# Reading a nanobody interface with a general stress protein

The target was a general stress protein from Bacillales, and the binder was a 116-residue nanobody.

Target sequence: MKEIKSIEDWESVVEQSNEESVFLLKHSSTCPVSAAGYHAFEKFETDIPKYYLVVQASRPLSNEVASDLGIRHESPQLFLLKDGKAVWNASHYSISNSKIKLAVEANG

Starting design: QLQLVESGGGLVQAGGSMRLSCAASGTIRKMTIGWHRQAPGKQRELVAKILFSYTKYDDSVKGRFTISRDNTKNTVYLQMNSLKVEDTAVYYCAAWFLSDPGKEYWGQGTQVTVSS

In silico complex, binder last:
């Protein structure tokens, strides 16, 4: 998984989503629920590129993502991006191997 | 609520050039904007799209068409060079925001006719 830290990184991720689906995880470095979601996502085997941001380290970026997607901030929160939009998201304990697998099968 | 208005279409000889404009009623900075076309008897197809600095073209128009935008005028352009009879179609502008997934906004289209 690759960490993103800047608005420019985020815009590049959105651009990439027009070529191929991408994942973005909002991770909280101080939250056990976020640690569980991070590990579940990290272990999920896929060819889809995986990105993450650390909310405490990149607050302006975290805010920009919520504003740009029009989806209320949660942490942990996982997005599947395709064609410049969030086609699926999950937060907290909904970040699980089975739910991620269903999202990939439905949206690809 | 977002309105898109295409202009610049018309009749042009093969080998000629034409510039289409898509004027938006609001800011385009965080929108994906695409030009689509529909030839008689065919399905509507994406010709080119732009988001931030990203552009993508259909293979049939690469090297001949250029999409660009002017954020101060809320306008997207399609410069069409080396036009072929096969480029004859109604050209549509479409857009969507990151914050409103699943909602596309469409213009009414402009006719481009390329004569041999």
């Amino acid at each position: 998984m690759k960490e993103i830290k800047s608005i420019e990184d985020w815009e590049s991720v959105v651009e990439q989503s027009n070529e191929e689906s991408v994942f973005l995880l909002k991770h909280s470095s101080t939250c056990p629920v976020s640690a569980a979601g991070y590990h579940a996502f990290e272990k999920f085997e896929t060819d889809i590129p995986k990105y993450y941001l650390v909310v405490q380290a990149s607050r302006p970026l975290s805010n920009e993502v919520a504003s740009d997607l029009g989806i209320r901030h949660e942490s942990p929160q996982l997005f599947l991006l395709k064609d410049g939009k969030a086609v699926w998201n999950a937060s907290h304990y909904s970040i699980s191997n089975s739910k991620i697998k269903l999202a990939v099968e439905a949206n690809g | 609520q977002l309105q898109l208005v295409e202009s610049g279409g018309g009749l042009v000889q093969a080998g000629g050039s034409m510039r289409l404009s898509c004027a938006a009623s609001g800011t385009i900075r965080k929108m994906t904007i695409g030009w689509h076309r529909q030839a008689p008897g065919k399905q509507r197809e994406l010709v080119a799209k732009i988001l931030f600095s990203y552009t993508k073209y259909d293979d049939s128009v690469k090297g001949r068409f250029t999409i660009s935008r002017d954020n101060t005028k809320n306008t997207v352009y399609l410069q069409m060079n080396s036009l072929k009879v096969e480029d004859t179609a109604v050209y549509y502008c479409a857009a969507w925001f990151l914050s409103d997934p699943g909602k596309e906004y469409w213009g009414q289209g402009t006719q481009v006719t390329v004569s041999s």

Every structure, and every gain, loss or tie described here, was computed rather than measured. Numbering runs sequentially along each chain, without an antibody scheme.

The starting nanobody lay against acidic helices and a neighbouring loop and strand. In its first binding loop, CDR1, Lys30 formed salt bridges with target Glu64 and Asp68. CDR2 residues Lys49, Leu51, Phe52, Ser53 and Tyr54 covered the target helix from Glu11 to Glu19. In CDR3, Trp96, Leu98, Ser99 and Pro101 together reached target Val14, Asp68 and Asp83 through Lys85.

Each trial mutated the parent sequence, meaning the best binder design so far.

## 1. Lys30→Asn

Relative to the parent sequence, Lys30→Asn made the nanobody a far poorer predicted binder. No reliable binding pose emerged. Short, neutral asparagine probably could not replace lysine's salt bridges to target Glu64 and Asp68.

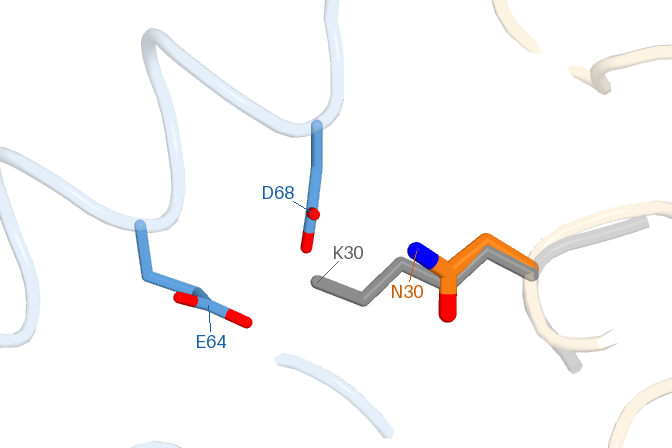
Lys30→Asn overlaid on the parent's pose, with the old side chain gray, the new one orange, and target Glu64 and Asp68 blue. Throughout, dashed lines are the polar contacts of just the one model drawn; the text goes by what most predictions agree on, which may be fewer bonds.

## 2. Phe52→Val and Tyr54→Val

With Phe52→Val and Tyr54→Val, binding was expected to decrease sharply. Phe52 had rested against target Glu11, Val14 and Glu15, and Tyr54 against Glu15, Asn18 and Glu19. The variant could not be placed confidently, perhaps because valines cover too little of this helix.

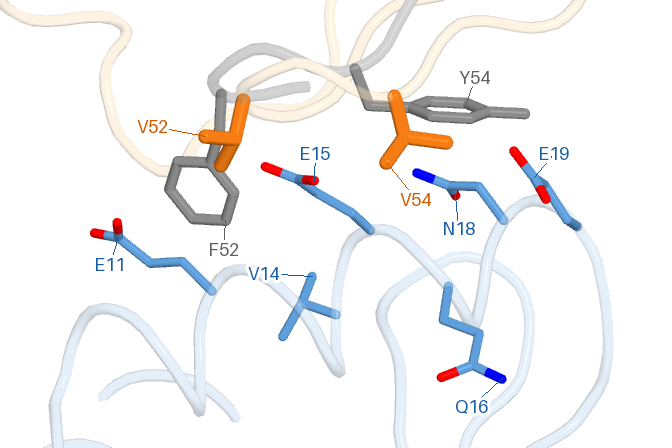
Phe52→Val and Tyr54→Val beside target Glu11, Val14, Glu15, Asn18 and Glu19.

## 3. Leu51→Asn and Tyr54→Asn

Put simply, Leu51→Asn with Tyr54→Asn was predicted to make the nanobody stick far less tightly. Leu51 had offered target Val14 a nonpolar partner, while Tyr54 had hydrogen-bonded to target Glu19. Two small amides plausibly supplied too little hydrophobic surface, though their placement was uncertain.

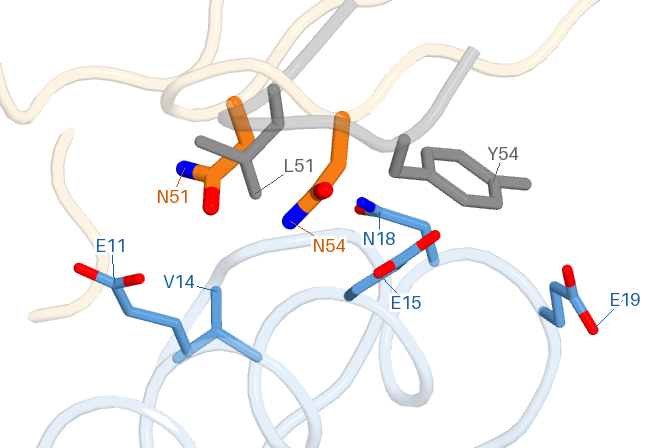
Leu51→Asn and Tyr54→Asn near target Val14, Glu15, Asn18 and Glu19.

## 4. Leu51→Arg and Tyr54→Asp

When Leu51→Arg and Tyr54→Asp were made, modelled binding was much poorer. No dependable complex was obtained. In the parent's arrangement, arginine would have brought charge beside target Val14, and aspartate might have repelled target Glu15 and Glu19.

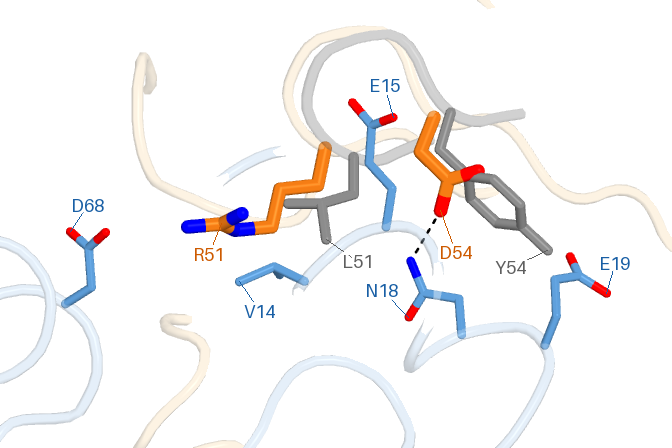
Leu51→Arg and Tyr54→Asp with target Val14, Glu15, Glu19 and Asp68.

## 5. Lys30→Arg and Thr32→Tyr

Compared with the parent sequence, Lys30→Arg with Thr32→Tyr gave a better predicted binder, and both were carried forward. Arg30 kept the salt bridges to target Glu64 and Asp68 and added Glu11; arginine's broad guanidinium group can engage several carboxylates at once. Thr32 had lacked a steady partner, whereas Tyr32 hydrogen-bonded to target Asn18, which lost its bond to binder Lys49. Either mutation could have driven the gain.

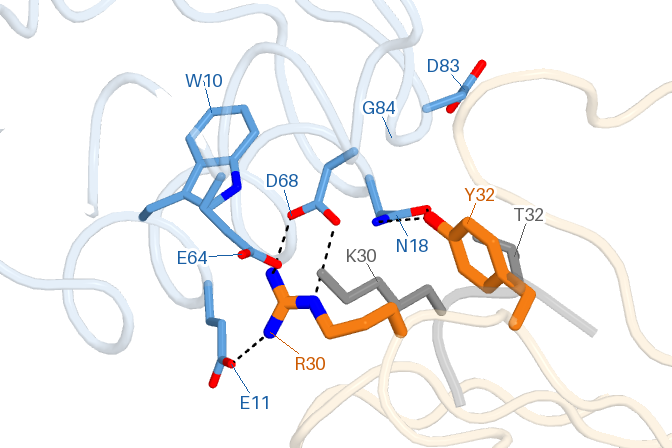
Lys30→Arg and Thr32→Tyr among target Glu11, Asn18, Glu64 and Asp68.

## 6. Tyr32→His and Asp100→Met

Once Tyr32→His and Asp100→Met were introduced, binding was expected to increase greatly, and this variant became the parent sequence. Position 32 left target Asn18 to nestle against Gly84 and hydrogen-bond to its backbone, which glycine leaves unusually accessible. Asp100 had made no lasting contact, but flexible, nonpolar Met100 lay against target Lys85 and Ala86. This trial alone could not divide the credit.

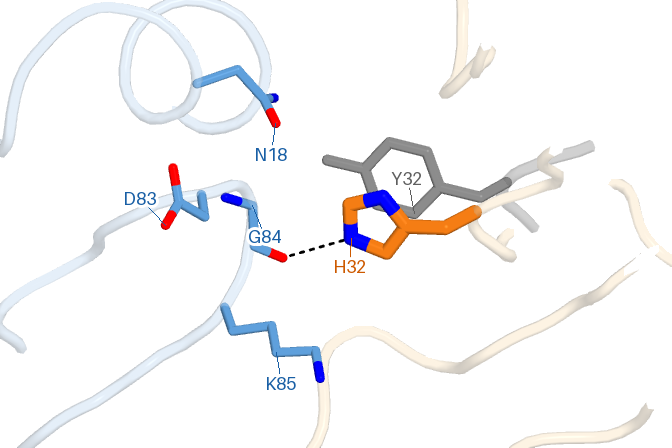
Tyr32→His beside target Asn18, Asp83, Gly84 and Lys85.

## 7. Trp96→Arg and Met100→Asp

Trp96→Arg with Met100→Asp greatly loosened the predicted grip. Position 96 merely traded a glancing contact with target Lys85 for one with Asp83. Asp100 lost methionine's contacts with the target strand, and binder His32 let go of target Gly84, so the damage may have spread beyond the mutated sites.

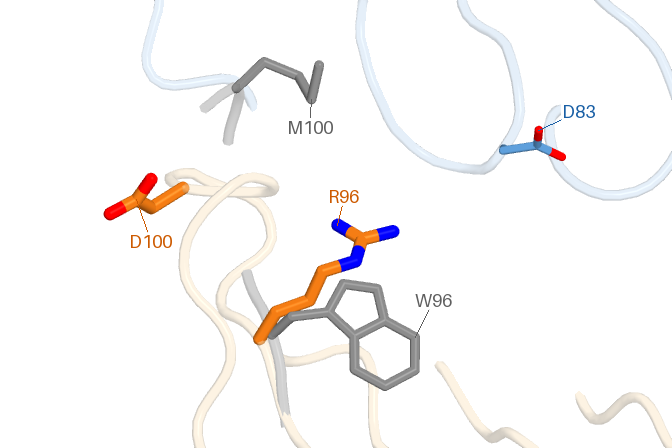
Trp96→Arg and Met100→Asp near target Asp83, with the parent overlaid on the variant's pose.

## 8. His32→Tyr

With His32→Tyr alone, binding was predicted to be much poorer. Tyrosine still touched target Gly84 but hydrogen-bonded to Asn18 instead, and binder Met100 lost contact with target Lys85. This reversal showed that histidine mattered in trial 6, probably because its compact ring suited the backbone bond.

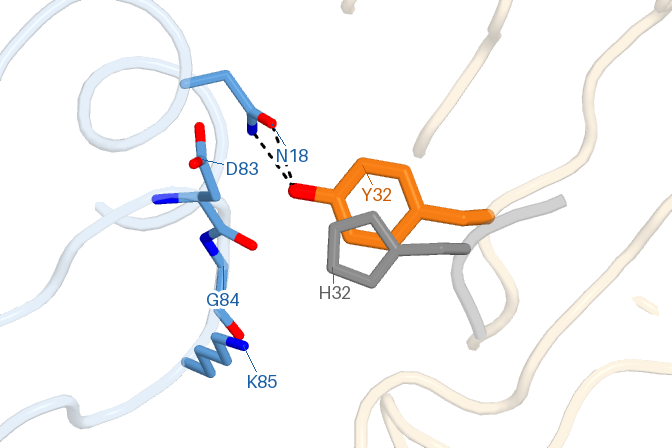
His32→Tyr beside target Asn18, Gly84 and Lys85.

## 9. Phe52→Leu and Ser53→Asp

Against the parent sequence, Phe52→Leu with Ser53→Asp produced a far weaker predicted binder. Its position on the target was unresolved. Leucine removed the aromatic face over target Glu11, Val14 and Glu15. Ser53 had bonded to that same Glu15 through its backbone, so aspartate may have brought like charges together.

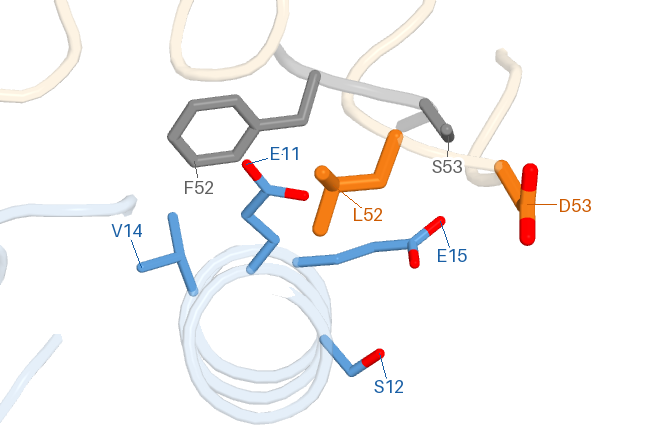
Phe52→Leu and Ser53→Asp near target Glu11, Val14 and Glu15.

## 10. Arg30→Lys and His32→Ile

After Arg30→Lys and His32→Ile, binding was expected to fall steeply. Lysine held target Glu64 and Asp68 but missed Glu11. Isoleucine, whose side chain cannot hydrogen-bond, lost target Gly84 and only grazed Asp83. Binder Leu98 and Met100 also shed contacts, leaving several possible causes.

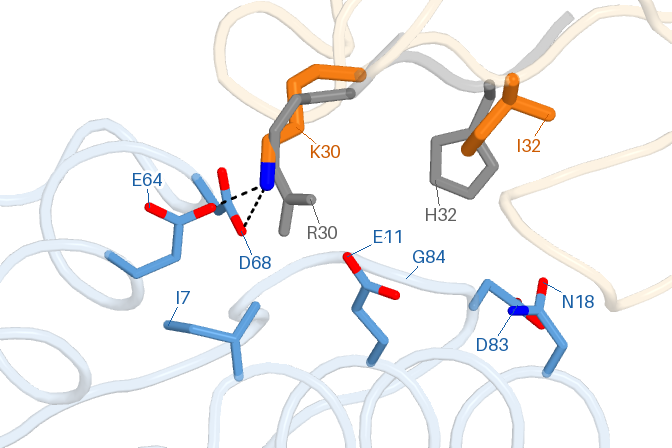
Arg30→Lys and His32→Ile with target Glu11, Glu64, Asp68, Asp83 and Gly84.

## 11. Leu51→Ser

In short, Leu51→Ser was predicted to make the nanobody hold much less tightly. Leucine had only brushed target Val14, Glu15, Asn18 and Gly84, and serine still skimmed Glu15 and Asn18. Such faint contacts did not explain the large effect; leucine may have filled space or supported CDR2.

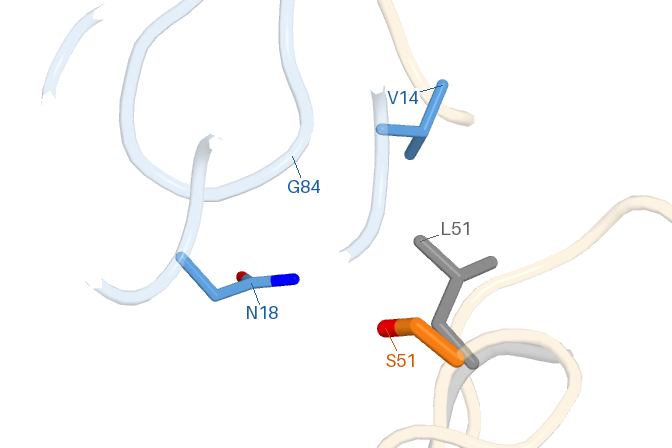
Leu51→Ser near target Val14, Asn18 and Gly84.

## 12. Phe52→Lys and Ser53→Arg

When Phe52→Lys and Ser53→Arg were combined, computed binding was far worse. Positive charges might seem suited to target Glu11 and Glu15, yet no trustworthy pose resulted. Charge apparently could not replace phenylalanine's fit over the helix, or arginine was too bulky for serine's place.

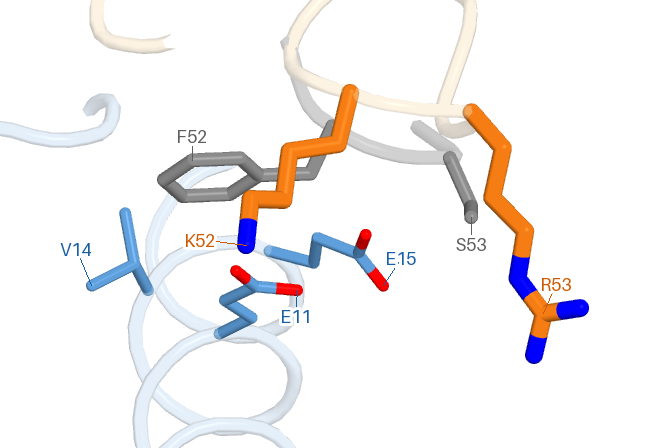
Phe52→Lys and Ser53→Arg overlaid on the parent's pose beside target Glu11, Val14 and Glu15.

## 13. Leu51→Ile

Relative to the parent sequence, Leu51→Ile made a better predicted binder and was carried forward. Isoleucine retained light contacts with target Val14, Glu15 and Asn18 and dropped Gly84, which did not account for the gain. Branching nearer the backbone perhaps steadied the loop while keeping the position hydrophobic.

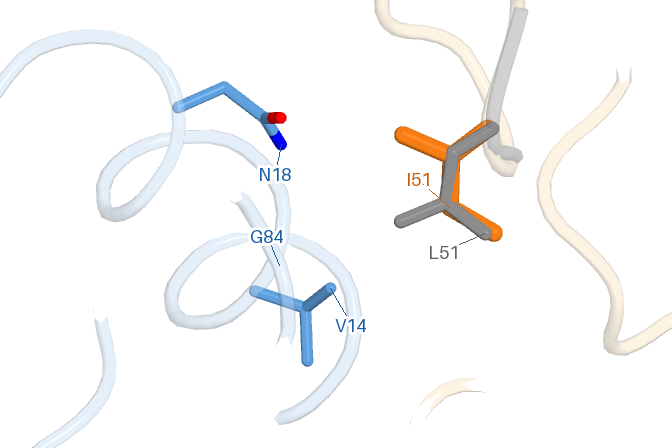
Leu51→Ile near target Val14, Asn18 and Gly84.

## 14. Tyr54→Asn

With Tyr54→Asn, binding was expected to decrease greatly. Asparagine hydrogen-bonded to target Asn18 and Glu19 but lost tyrosine's close packing against them, along with the backbone bond to target Glu15. Binder Lys49 also released target Asn18. Hydrogen bonds seemingly could not substitute for the ring's broad surface.

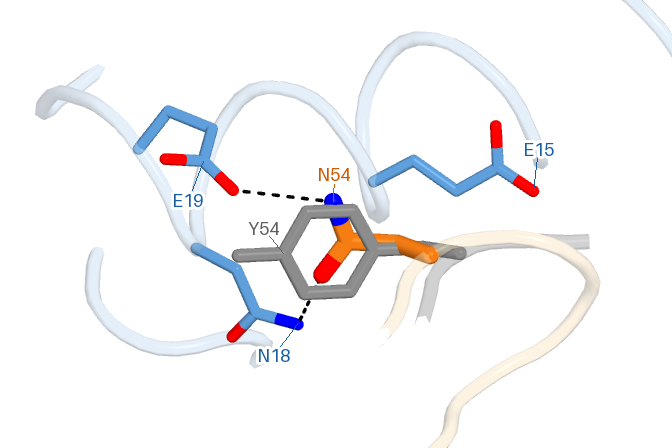
Tyr54→Asn beside target Glu15, Asn18 and Glu19.

## 15. Arg30→Gln and Tyr54→Trp

Arg30→Gln with Tyr54→Trp left the modelled nanobody sticking far less tightly. Glutamine replaced arginine's salt bridges with a hydrogen bond to target Asp68, although binder Arg29 took over the acidic partners. Tryptophan preserved most of tyrosine's contacts but no longer lay against target Glu19. Neither form of compensation appeared sufficient, and the two mutations' effects could not be separated.

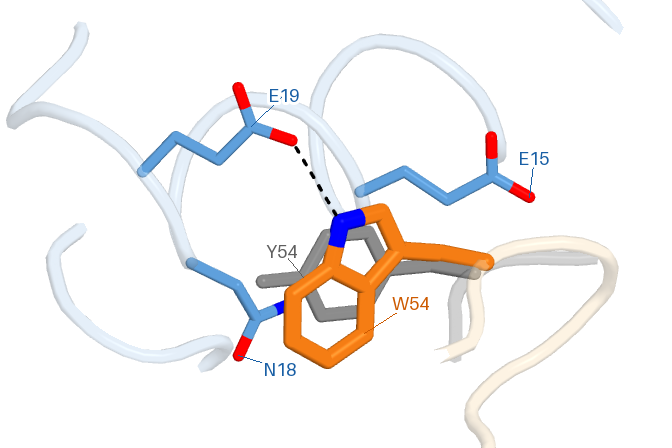
Tyr54→Trp beside target Glu15, Asn18 and Glu19.

## 16. Arg30→Lys and Tyr54→Lys

With Arg30→Lys and Tyr54→Lys in place, predicted binding was much poorer. The complex could not be modelled with confidence. Earlier poses suggested that Lys30 would miss target Glu11, while slender Lys54 probably could not cover target Asn18 and Glu19 as tyrosine had.

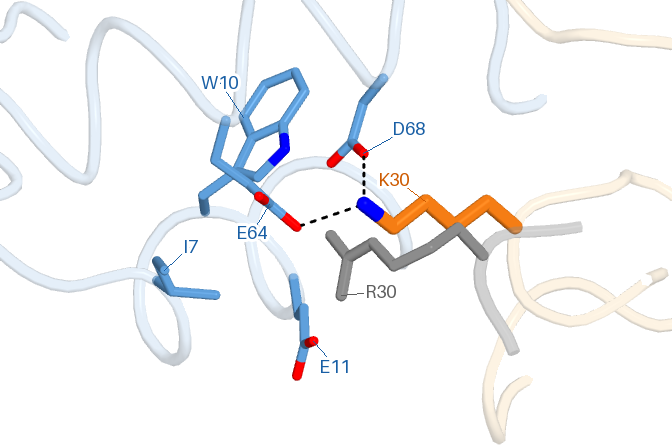
Arg30→Lys among target Ile7, Trp10, Glu11, Glu64 and Asp68.

## 17. His32→Gln and Tyr54→Ser

Compared with the parent sequence, His32→Gln with Tyr54→Ser gave a far poorer predicted binder. Glutamine moved the backbone hydrogen bond from target Gly84 to Asp83. Serine touched target Glu15 and bonded to Asn18 but lost Glu19. New contacts elsewhere apparently did not offset the removal of both rings.

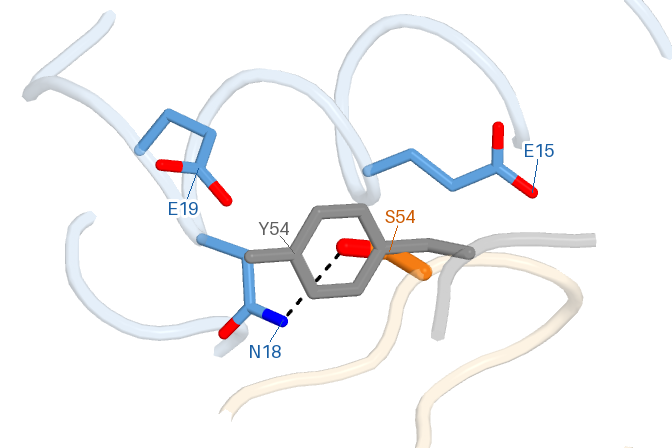
Tyr54→Ser beside target Glu15, Asn18 and Glu19.

## 18. His32→Glu

Once His32→Glu was introduced, binding was expected to drop sharply. Glutamate lost both the packing and the hydrogen bond at target Gly84 and scarcely reached Asn18. Its negative charge may also have been unwelcome near target Asp83.

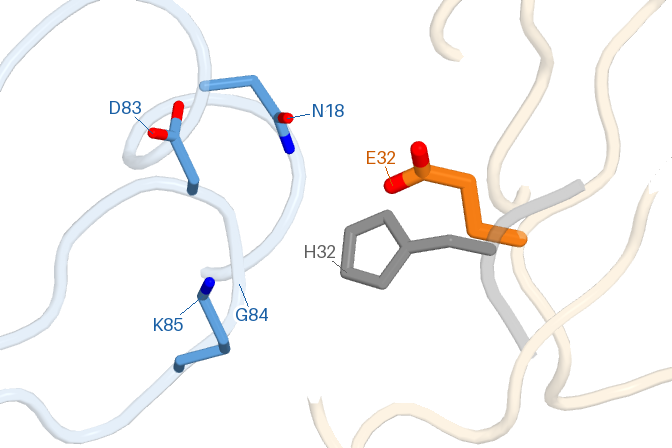
His32→Glu beside target Asn18, Asp83 and Gly84.

## 19. Ser99→Met

Put simply, Ser99→Met was predicted to leave the nanobody sticking about as before, and it was not kept. Serine had lightly touched target Asp68, Leu69, Gly70 and Lys85, whereas methionine settled against Leu69 and Gly70. Closer contact here brought no evident benefit.

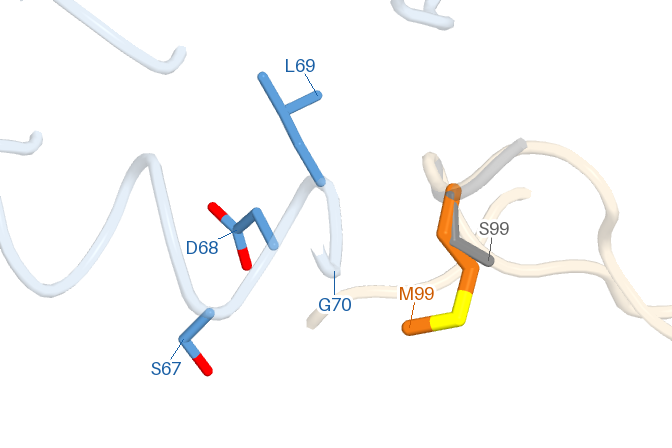
Ser99→Met near target Asp68, Leu69 and Gly70.

## What this target wants from a binder

The best design came from trial 13. It carried Lys30→Arg, Thr32→His, Leu51→Ile and Asp100→Met, had a confidently modelled interface, and was predicted to bind far better than the start.

Final design: QLQLVESGGGLVQAGGSMRLSCAASGTIRRMHIGWHRQAPGKQRELVAKIIFSYTKYDDSVKGRFTISRDNTKNTVYLQMNSLKVEDTAVYYCAAWFLSMPGKEYWGQGTQVTVSS

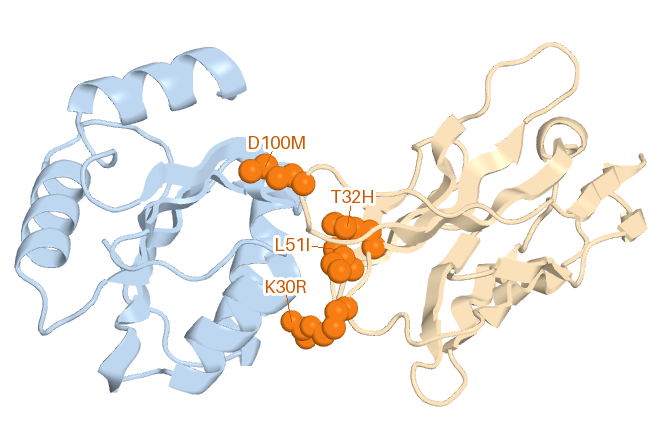
The final complex, with the target pale blue, the binder pale orange, and side chains differing from the start as orange spheres.

In CDR1, the predictions favored a positive side chain at binder position 30, facing target Glu11, Glu64 and Asp68. Arginine spanned that cluster, although it was never compared with lysine in isolation. At position 32 they favored histidine, bonded to the backbone of target Gly84.

In CDR2, they favored a hydrophobic residue at 51, preferably isoleucine, and tyrosine at 54 across target Glu15, Asn18 and Glu19. Phe52 also covered that helix, but was only changed alongside other residues. In CDR3, the best design placed nonpolar Leu98 against target Val14 and Asp68, and Met100 against target Val87, though neither was tested alone.

The predictions disfavored neutralizing position 30, placing small polar residues at 51 or 54, and putting glutamate or tyrosine at 32. Even on this acidic surface, variants that traded CDR2's aromatic rings for positive charges fared badly, suggesting that shape mattered alongside charge.